Biochemist: One phenylalanine stands out at this site, on a strand just past a run of acidic residues. It belongs to our target, a fibronectin type-III domain-containing protein from Entotheonella.

The target sequence is: MPEVDFTVFIEINATDGDAGLQGKLDGDAWNLATVMRPDGATIFEFTPQNNLMDHGVTELQWESNEPPFTELPLADFLGRFPAGEYTAQIVTIEGEPLMDTSELTHNLPAGPVITAPEADAVVASGEDLTIMWEPVVDDIQRPGAGDLGSAIVSYLVVVEHESEDADEELAFLISADETQAVVPGSFLKPDRIYKIEVGAREESGNQTFTEHDVCTGVCPEEEE

The starting minibinder is: SVIIFKLTRDKSGLATLIVTSVDDDGEAKVLEEIVVENASRRQARRLFSSIIQRYQWFFFRRRR

Modelled complex:
């Protein structure tokens, strides 16, 4: 069996309106890696230098830039990264060529609809907070068509707060047959703004997030 | 069932990440505990993201 593992997928922020390509390459110690689109065009070439060239690299994980849809509409992003078989080729430090493929699809989950809490809601500190969302069944490209109902494999819920004094993050990885997560009250401190993200992942690996801010005090007024 | 990831980082740079599984009966089991001293905010977030991705692949994508 080949000793290389390659994955590529699309991640969308449905709230901010942007998309990016993510990739992971893991294999036997290598010193040249090339990633190619289905048409054979190289989109990524990586080679370490000097001591690392001789020593080798095993894992490389990367993310593309994510221009907002106002600058790069989703359709144009998808045109840059056609669906199909992407190929990673490595050359090991012993000179052996290895390759793996990853199927990139344009099956893109709709952003989850968070039904509780409401965006910009005031929530109680110190009390459990239940986050709820509707099951994702649509592709973001075709609202209402139900194209991805059985293709969703998991949800990821992230709750985070950042301050000068501390960073706190909580995440829940949940199977597709569940549509809620309970944040323990001990995580929710007074007078804070928390960002809640709910992401749906479909079976080819593409993931779409929706974000809500909530506060345990006065929420800032939203500007357009 | 659910897998829960909790990251805290204080201003001294002490970052703690705890990974917990909770089964359908509500029984919790700590899968990993990682403590990093002198972590920058960026380093802590990278740890958080990479651990979550590993579990996403291990538990959901690779079971097919």
């Amino acid at each position: 069996m080949p000793e290389v593992d390659f994955t590529v997928f699309i991640e969308i922020n449905a709230t901010d309106g942007d998309a990016g390509l993510q990739g992971k390459l893991d294999g036997d110690a290598w010193n040249l890696a090339t990633v190619m689109r289905p048409d054979g065009a190289t989109i990524f070439e990586f080679t370490p230098q000097n001591n690392l060239m001789d020593h080798g690299v095993t894992e490389l994980q990367w993310e593309s830039n994510e221009p907002p849809f106002t600058e790069l509409p989703l359709a144009d992003f998808l045109g840059r990264f056609p669906a199909g078989e992407y190929t990673a080729q490595i050359v090991t430090i012993e000179g052996e060529p290895l390759m793996d493929t990853s199927e990139l699809t344009h099956n893109l989950p709709a952003g989850p609809v968070i039904t509780a809490p409401e965006a910009d809601a005031v929530v109680a500190s110190g009390e459990d907070l239940t986050i709820m969302w509707e099951p994702v069944v649509d592709d973001i490209q075709r609202p209402g068509a139900g194209d991805l109902g059985s293709a969703i494999v998991s949800y990821l819920v992230v709750v985070e707060h950042e301050s000068e004094d501390a960073d706190e993050e909580l995440a829940f990885l949940i199977s597709a047959d569940e549509t809620q997560a309970v944040v323990p009250g001990s995580f929710l401190k007074p007078d804070r703004i928390y960002k809640i993200e709910v992401g749906a992942r479909e079976e080819s690996g593409n993931q779409t997030f929706t974000e809500h801010d909530v506060c345990t005090g006065v929420c800032p007024e939203e500007e357009e | 069932s659910v897998i829960i990831f909790k990251l805290t980082r204080d201003k001294s740079g002490l970052a703690t990440l705890i990974v917990t599984s909770v089964d359908d009966d509500g029984e919790a089991k700590v899968l990993e505990e990682i403590v990093v001293e002198n972590a920058s905010r960026r380093q802590a977030r990278r740890l958080f993201s990479s651990i979550i991705q590993r579990y996403q692949w291990f538990f959901f994508r690779r079971r097919r």

How do they meet?

Structural biologist: Every structure and binding verdict here comes from computation rather than experiment. The binder has 64 residues, so higher numbers always belong to the target, and I'll say when a lower one does too. That phenylalanine is Phe172, and the binder's Val2 and Ile4 rest against it. The binder's first strand pairs with the target's through backbone hydrogen bonds from Leu173 to Asp167, while its helix lies across the neighbouring strands.

Biochemist: What happens with Phe60 to Tyr and Arg62 to Trp in the binder?

Structural biologist: The pair is predicted to be neutral, so the starting sequence remains the working design. Phe60, on the helix, leans on Ser154, and Arg62, in the tail, grazes the target's Asp5. Neither replacement finds a lasting partner, which suggests those contacts contribute little.

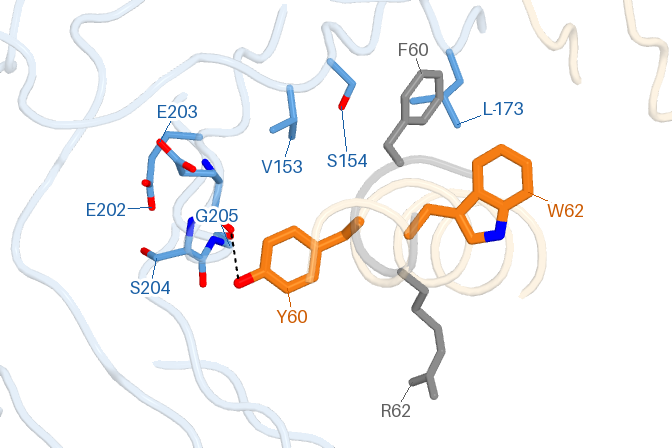
Phe60 to Tyr and Arg62 to Trp, with old side chains gray, new ones orange, and target residues including Val153, Ser154 and Glu203 blue. In every panel, a dashed line is a polar contact in that particular model; the text goes by what most predictions agree on, which may be fewer bonds.

Biochemist: And Gln53 to Asn with Arg64 to Tyr?

Structural biologist: Predicted affinity is about the same, and neither is kept. The shorter asparagine loses the helix's hydrogen bonds to the target's Gln22 and Gln61, while Tyr64 gains one to the backbone of Glu203. With further gains elsewhere, the changes may cancel.

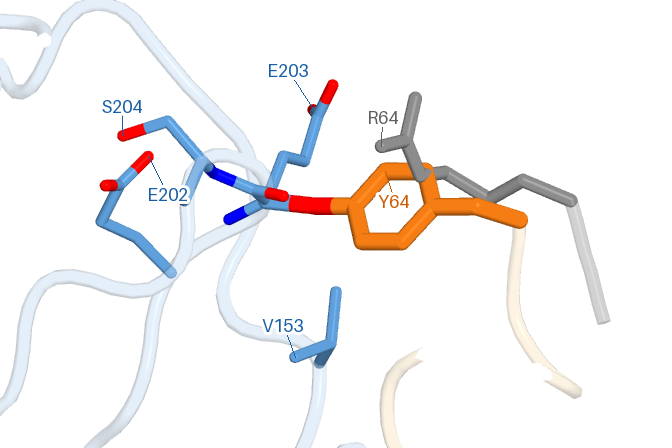
Arg64 to Tyr, with target residues Val153, Glu202, Glu203 and Ser204.

Biochemist: What about Phe5 to Ser, Arg45 to Glu, Gln56 to Phe and Arg62 to His?

Structural biologist: This mutant is predicted to bind far more weakly and is dropped. Ser5 keeps the strand pairing but loses the ring's contact with Ala171. On the helix, Glu45 puts a negative charge beside Glu162, where arginine forms a salt bridge. Phe56 adds nonpolar contacts but cannot hydrogen-bond to Arg201 and Gln207 as glutamine does. The binder also shifts position, so blame is hard to assign.

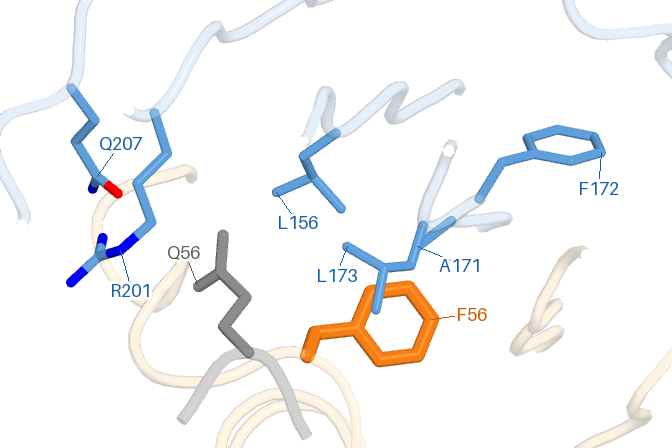
Gln56 to Phe, with target residues including Leu156, Leu173, Arg201 and Gln207.

Biochemist: How do Ile3 to Leu, Phe5 to Tyr, Leu7 to Met and Tyr55 to Met fare?

Structural biologist: Predicted affinity is much lower, so the working design stands. The swapped strand residues keep their partners, Leu173, Ala171 and Glu169. Position 55 loses a faint contact with Leu173, Ser1 loses its hydrogen bond to Glu178, and the binder's Arg54 nears the target's like-charged Lys24. New salt bridges form too, though, and the contacts don't explain so large a drop.

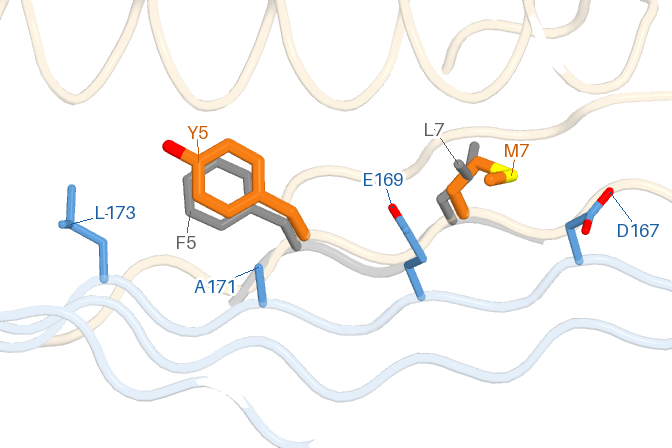
Phe5 to Tyr and Leu7 to Met, with target residues Asp167, Glu169, Ala171 and Leu173.

Biochemist: Take Phe48 to Tyr, Phe60 to Thr, Arg61 to His and Arg62 to Glu.

Structural biologist: Together they are predicted to be neutral and aren't carried forward. Phe48, on the helix, covers Glu169, Leu170 and Ala171, whereas tyrosine only skims Glu169. A new hydrogen bond from Thr60 to Arg201 may compensate. His61 and Glu62 have no stable partners.

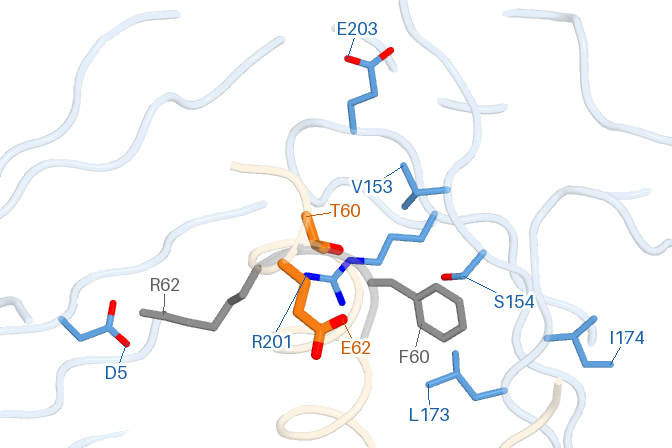
Phe60 to Thr and Arg62 to Glu, with target residues including Asp5, Ser154 and Arg201.

Biochemist: What of Ser1 to Leu, Leu7 to Thr, Arg9 to Glu and Asp24 to Trp?

Structural biologist: That set is predicted to be deleterious and is discarded. Arg9, on the pairing strand, forms a salt bridge with Asp167; glutamate keeps the backbone bond but sets acid against acid. Repulsion is a plausible cause, although Thr7 also loses side-chain contact with Glu169, and Phe48 comes away from the target.

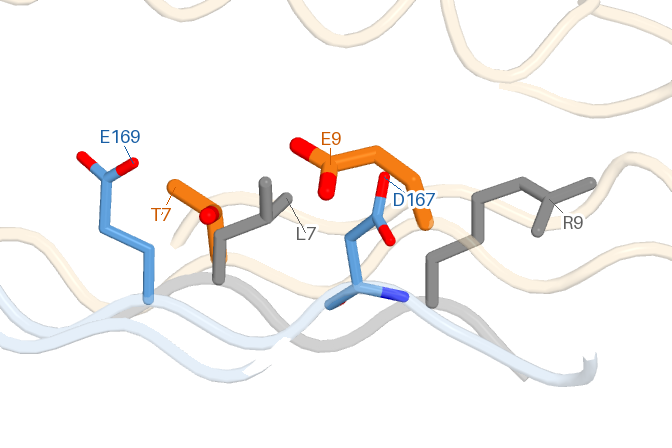
Arg9 to Glu and Leu7 to Thr, with target residues Asp167 and Glu169.

Biochemist: And Ser1 to Leu with Leu7 to Phe, Arg45 to Lys and Arg64 to Phe?

Structural biologist: Predicted binding hardly changes, so none is adopted. Phe7 lies against Glu169 as leucine does. Lys45 keeps the salt bridge to Glu162 and trades Glu169 for Glu160, so either positive side chain seems to suit this acidic patch. The swaps at the chain ends make little contact.

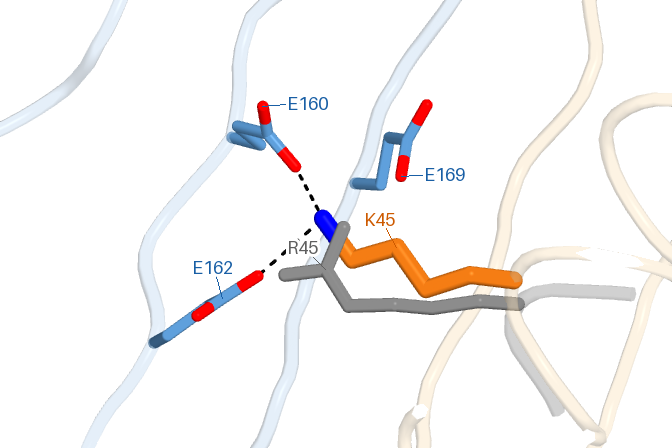
Arg45 to Lys, with target residues Glu160, Glu162 and Glu169.

Biochemist: What do Lys6 to Glu and Trp57 to Glu do?

Structural biologist: This mutant is predicted to bind more tightly and becomes the working design. Strand position 6 touches Leu170 with either charge. On the helix, Trp57 rests on the target's Thr7 and Lys24, while Glu57 only brushes Arg201. An acid may suit that locally positive surface, but the contacts show no clear gain, and neither swap is tested alone.

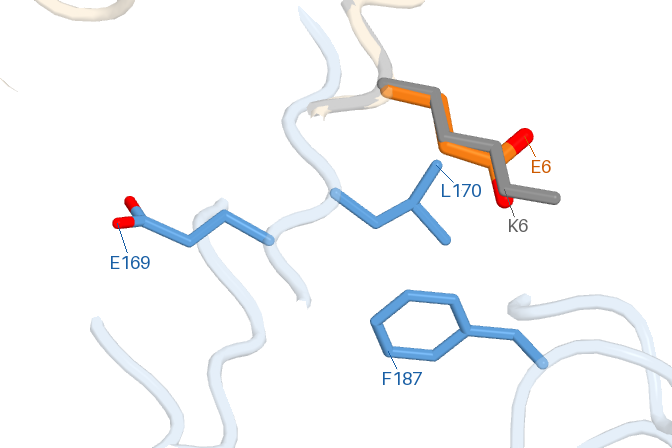
Lys6 to Glu, with target residues Glu169, Leu170 and Phe187.

Biochemist: From there, how about Ala28 to Pro and Ser49 to Arg?

Structural biologist: They are predicted to be neutral and are left out. Position 28, on the third strand, stays out of the interface. Arg49 reaches from the helix to Val158 and forms a salt bridge with Glu197, neither of which serine does, yet no predicted benefit follows.

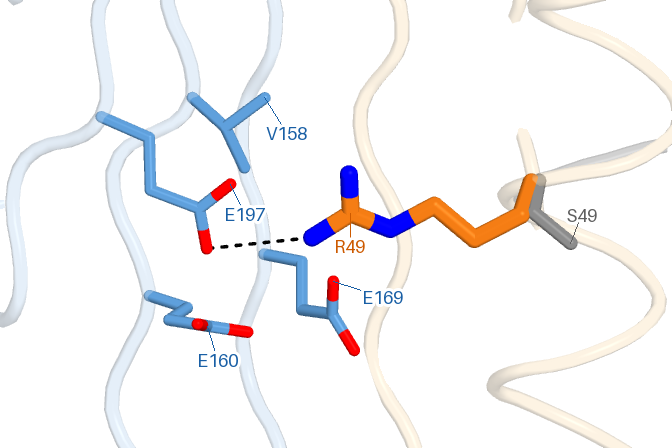
Ser49 to Arg, with target residues Val158, Glu160, Glu169 and Glu197.

Biochemist: And Lys11 to His with Gln56 to Leu?

Structural biologist: Predicted affinity is lower, so both are rejected. His11, in a loop, preserves lysine's contacts with Asp165. Leu56 still meets Leu173 but loses the hydrogen bond to Gln207, and the binder's Gln53 loses its bond to the target's Gln61. As with phenylalanine earlier, I infer that nonpolar bulk replaces the amide at 56 poorly, though His11 may contribute.

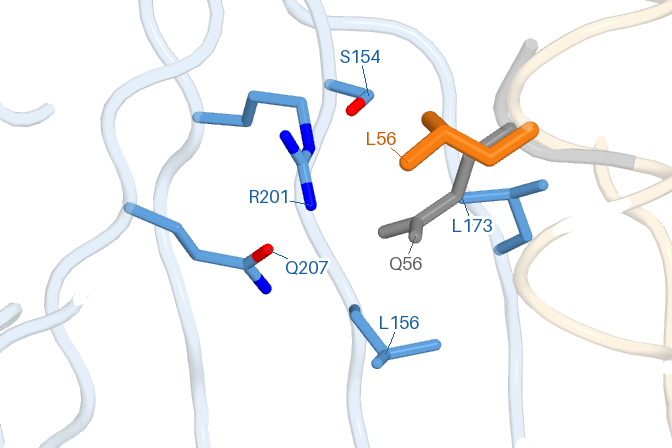
Gln56 to Leu, with target residues including Leu173, Arg201 and Gln207.

Biochemist: What comes of Glu6 to Asp and Phe60 to Tyr?

Structural biologist: Predicted affinity stays level, and the working design is unchanged. The shorter Asp6 still reaches Leu170. Tyr60 stays on Val153 and exchanges Ser154 for contact and a hydrogen bond with Arg201, apparently an even trade.

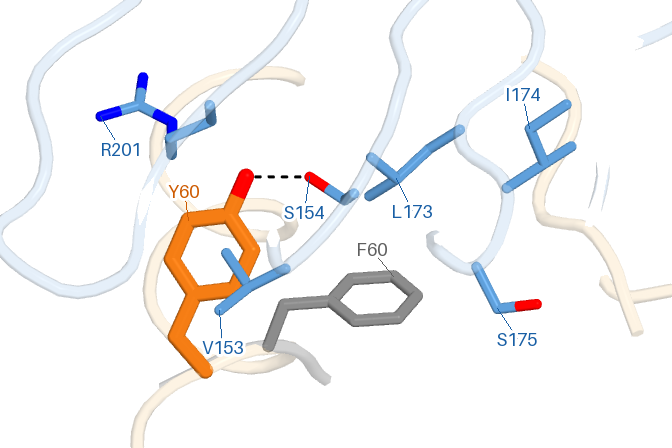
Phe60 to Tyr, with target residues including Val153, Ser154 and Arg201.

Biochemist: How about Arg45 to Met and Glu57 to Asp?

Structural biologist: This pair is also predicted to be neutral and isn't retained. Met45 lies against Glu169 but gives up salt bridges to Glu162, Asp167 and Glu169. Asp57, like glutamate, only grazes Arg201. Positive charge at 45 therefore looks dispensable.

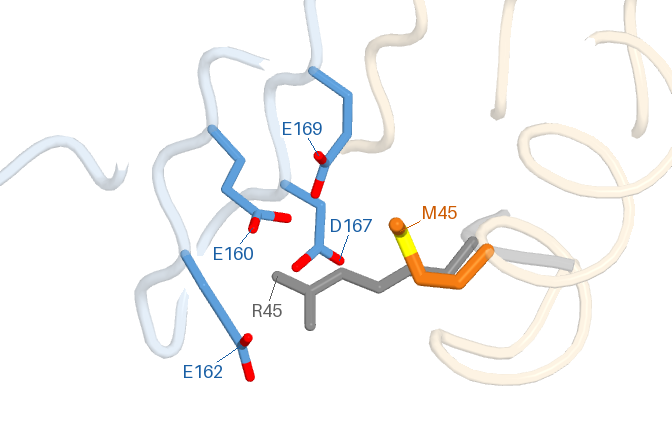
Arg45 to Met, with target residues Glu160, Glu162, Asp167 and Glu169.

Biochemist: Consider Ser1 to Ala, Arg9 to Ile, Arg41 to Gln and Gln53 to Met.

Structural biologist: They are predicted to be strongly deleterious and are set aside. Arg9 from the strand and Arg41 from the helix both form salt bridges with Asp167. Ile9 keeps only the backbone bond, while Gln41 offers an uncharged hydrogen bond and lets go of the Ser163 backbone. Leaving Asp167 without those positive partners probably matters, although Met53 also trades a hydrogen bond for contact with the target's Phe9.

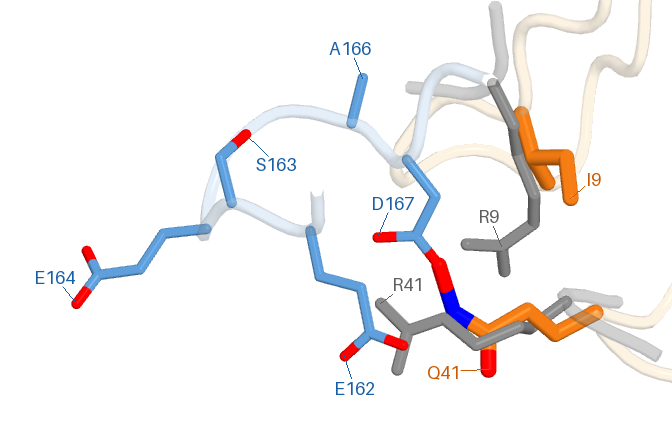
Arg41 to Gln and Arg9 to Ile, with target residues including Ser163, Ala166 and Asp167.

Biochemist: What about Glu6 to Asp, Leu7 to Gln, Arg45 to Lys and Phe60 to Tyr?

Structural biologist: Predicted affinity is higher, and this mutant becomes the working design. Gln7 keeps leucine's contacts with Glu169 and adds a side-chain hydrogen bond. Asp6 stays on Leu170, Lys45 pairs with Glu160, and Tyr60 settles against Arg201 and Glu203 through Gly205. Arg9 gains a salt bridge to Glu169 and Lys11 one to Asp165, although Phe48 disengages. The other swaps appear in earlier neutral mutants, which makes Gln7 a tempting explanation, but the gain may need the combination.

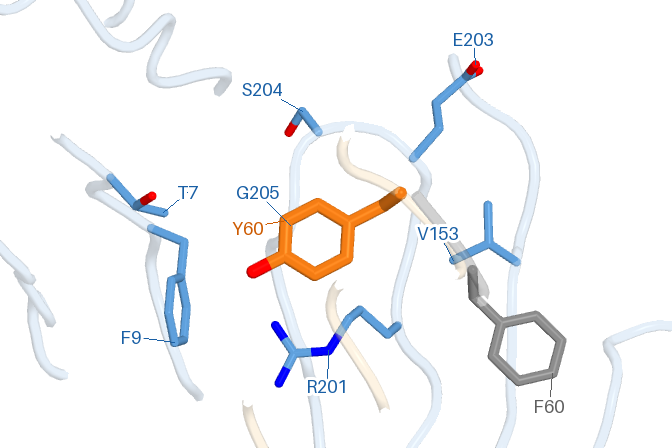
Phe60 to Tyr, with the old binder laid onto the new pose and target residues including Arg201, Glu203, Ser204 and Gly205.

Biochemist: And Phe5 to Glu with Arg63 to Trp?

Structural biologist: The mutant is predicted to bind far more weakly and goes no further. Glu5 touches Leu170 but loses both the packing and the backbone bond with Ala171. Along the strand, Val2 leaves Phe172, Ile3's side chain leaves Leu173, and Gln7 loses its added hydrogen bond. Position 63 makes only glancing contact either way, so the likelier cause is an acid disturbing the strand pairing.

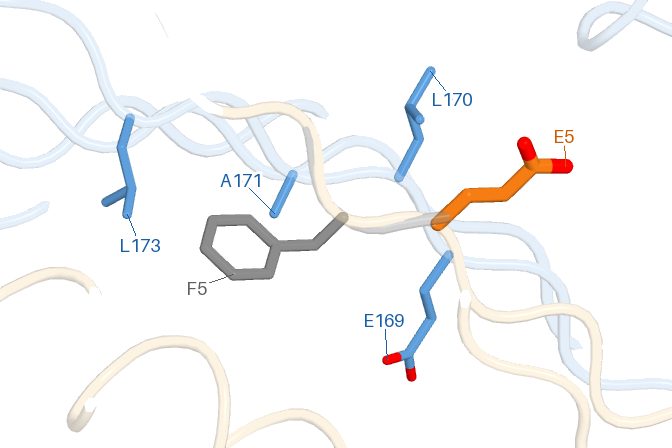
Phe5 to Glu, with target residues Glu169, Leu170, Ala171 and Leu173.

Biochemist: What follows from Thr16 to Ile and Ser49 to Arg?

Structural biologist: Predicted binding is much the same, so neither stays. Position 16, on the second strand, has no lasting target contact before or after, and this time Arg49 finds none either. Its earlier salt bridge seems to depend on context.

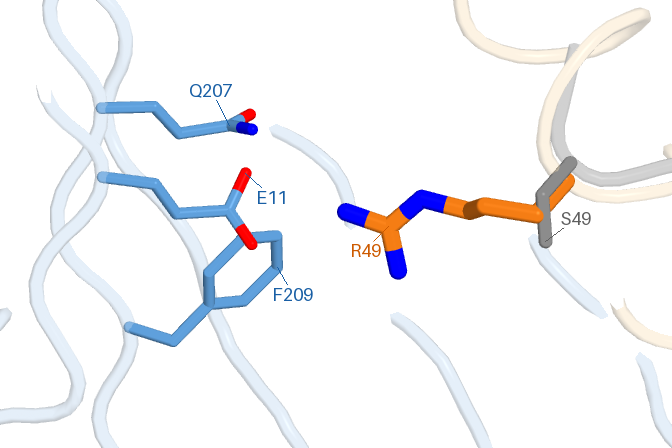
Ser49 to Arg, with target residues Glu11, Gln207 and Phe209.

Biochemist: And Gln53 to Leu with Arg63 to Lys?

Structural biologist: These are predicted to be neutral, leaving the working design as it is. Gln53 now rests on the target's Phe9, and leucine does likewise, so the amide seems unnecessary. Lys63 loses only a faint contact with the target's Pro2.

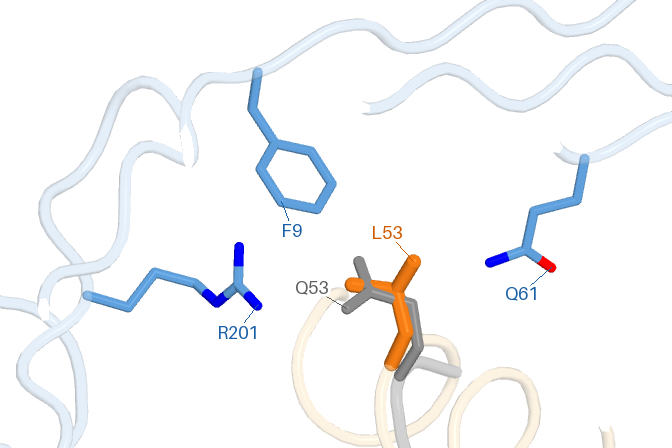
Gln53 to Leu, with target residues Phe9, Gln61 and Arg201.

Biochemist: Which design comes out best overall?

Structural biologist: The one carrying Asp6, Gln7, Lys45, Glu57 and Tyr60. It is predicted to bind more tightly than the start, with a confidently modelled interface in which Glu57 forms a salt bridge with the target's Lys24.

Its sequence is: SVIIFDQTRDKSGLATLIVTSVDDDGEAKVLEEIVVENASRRQAKRLFSSIIQRYQEFFYRRRR

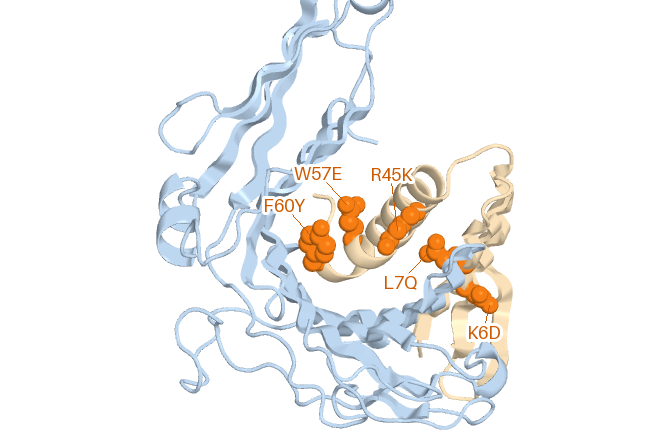
The whole final complex, with the target pale blue, the binder pale orange, and side chains that differ from the start as orange spheres.

Biochemist: So what does this target want from a binder?

Structural biologist: The swaps all come in groups, so individual preferences are inferences. The predictions favor a strand paired with the target's, with nonpolar Val2, Ile3 and Ile4 against Phe172 and Leu173, and phenylalanine at 5 over Ala171. Where the target turns acidic, they favor polar and positive partners: Gln7 for Glu169, and especially Arg9 and Arg41 around Asp167. On the helix, they favor glutamine at 56 for Gln207, and accommodate an acid at 57 and tyrosine at 60. Binder positions 49 and 53 and the tail look tolerant, and 45 accepts arginine, lysine or methionine.

They argue against serine, glutamate or even tyrosine at 5, nonpolar replacements at 56, removing the arginines beside Asp167, and placing acids at 9 or 45, where they face the target's own.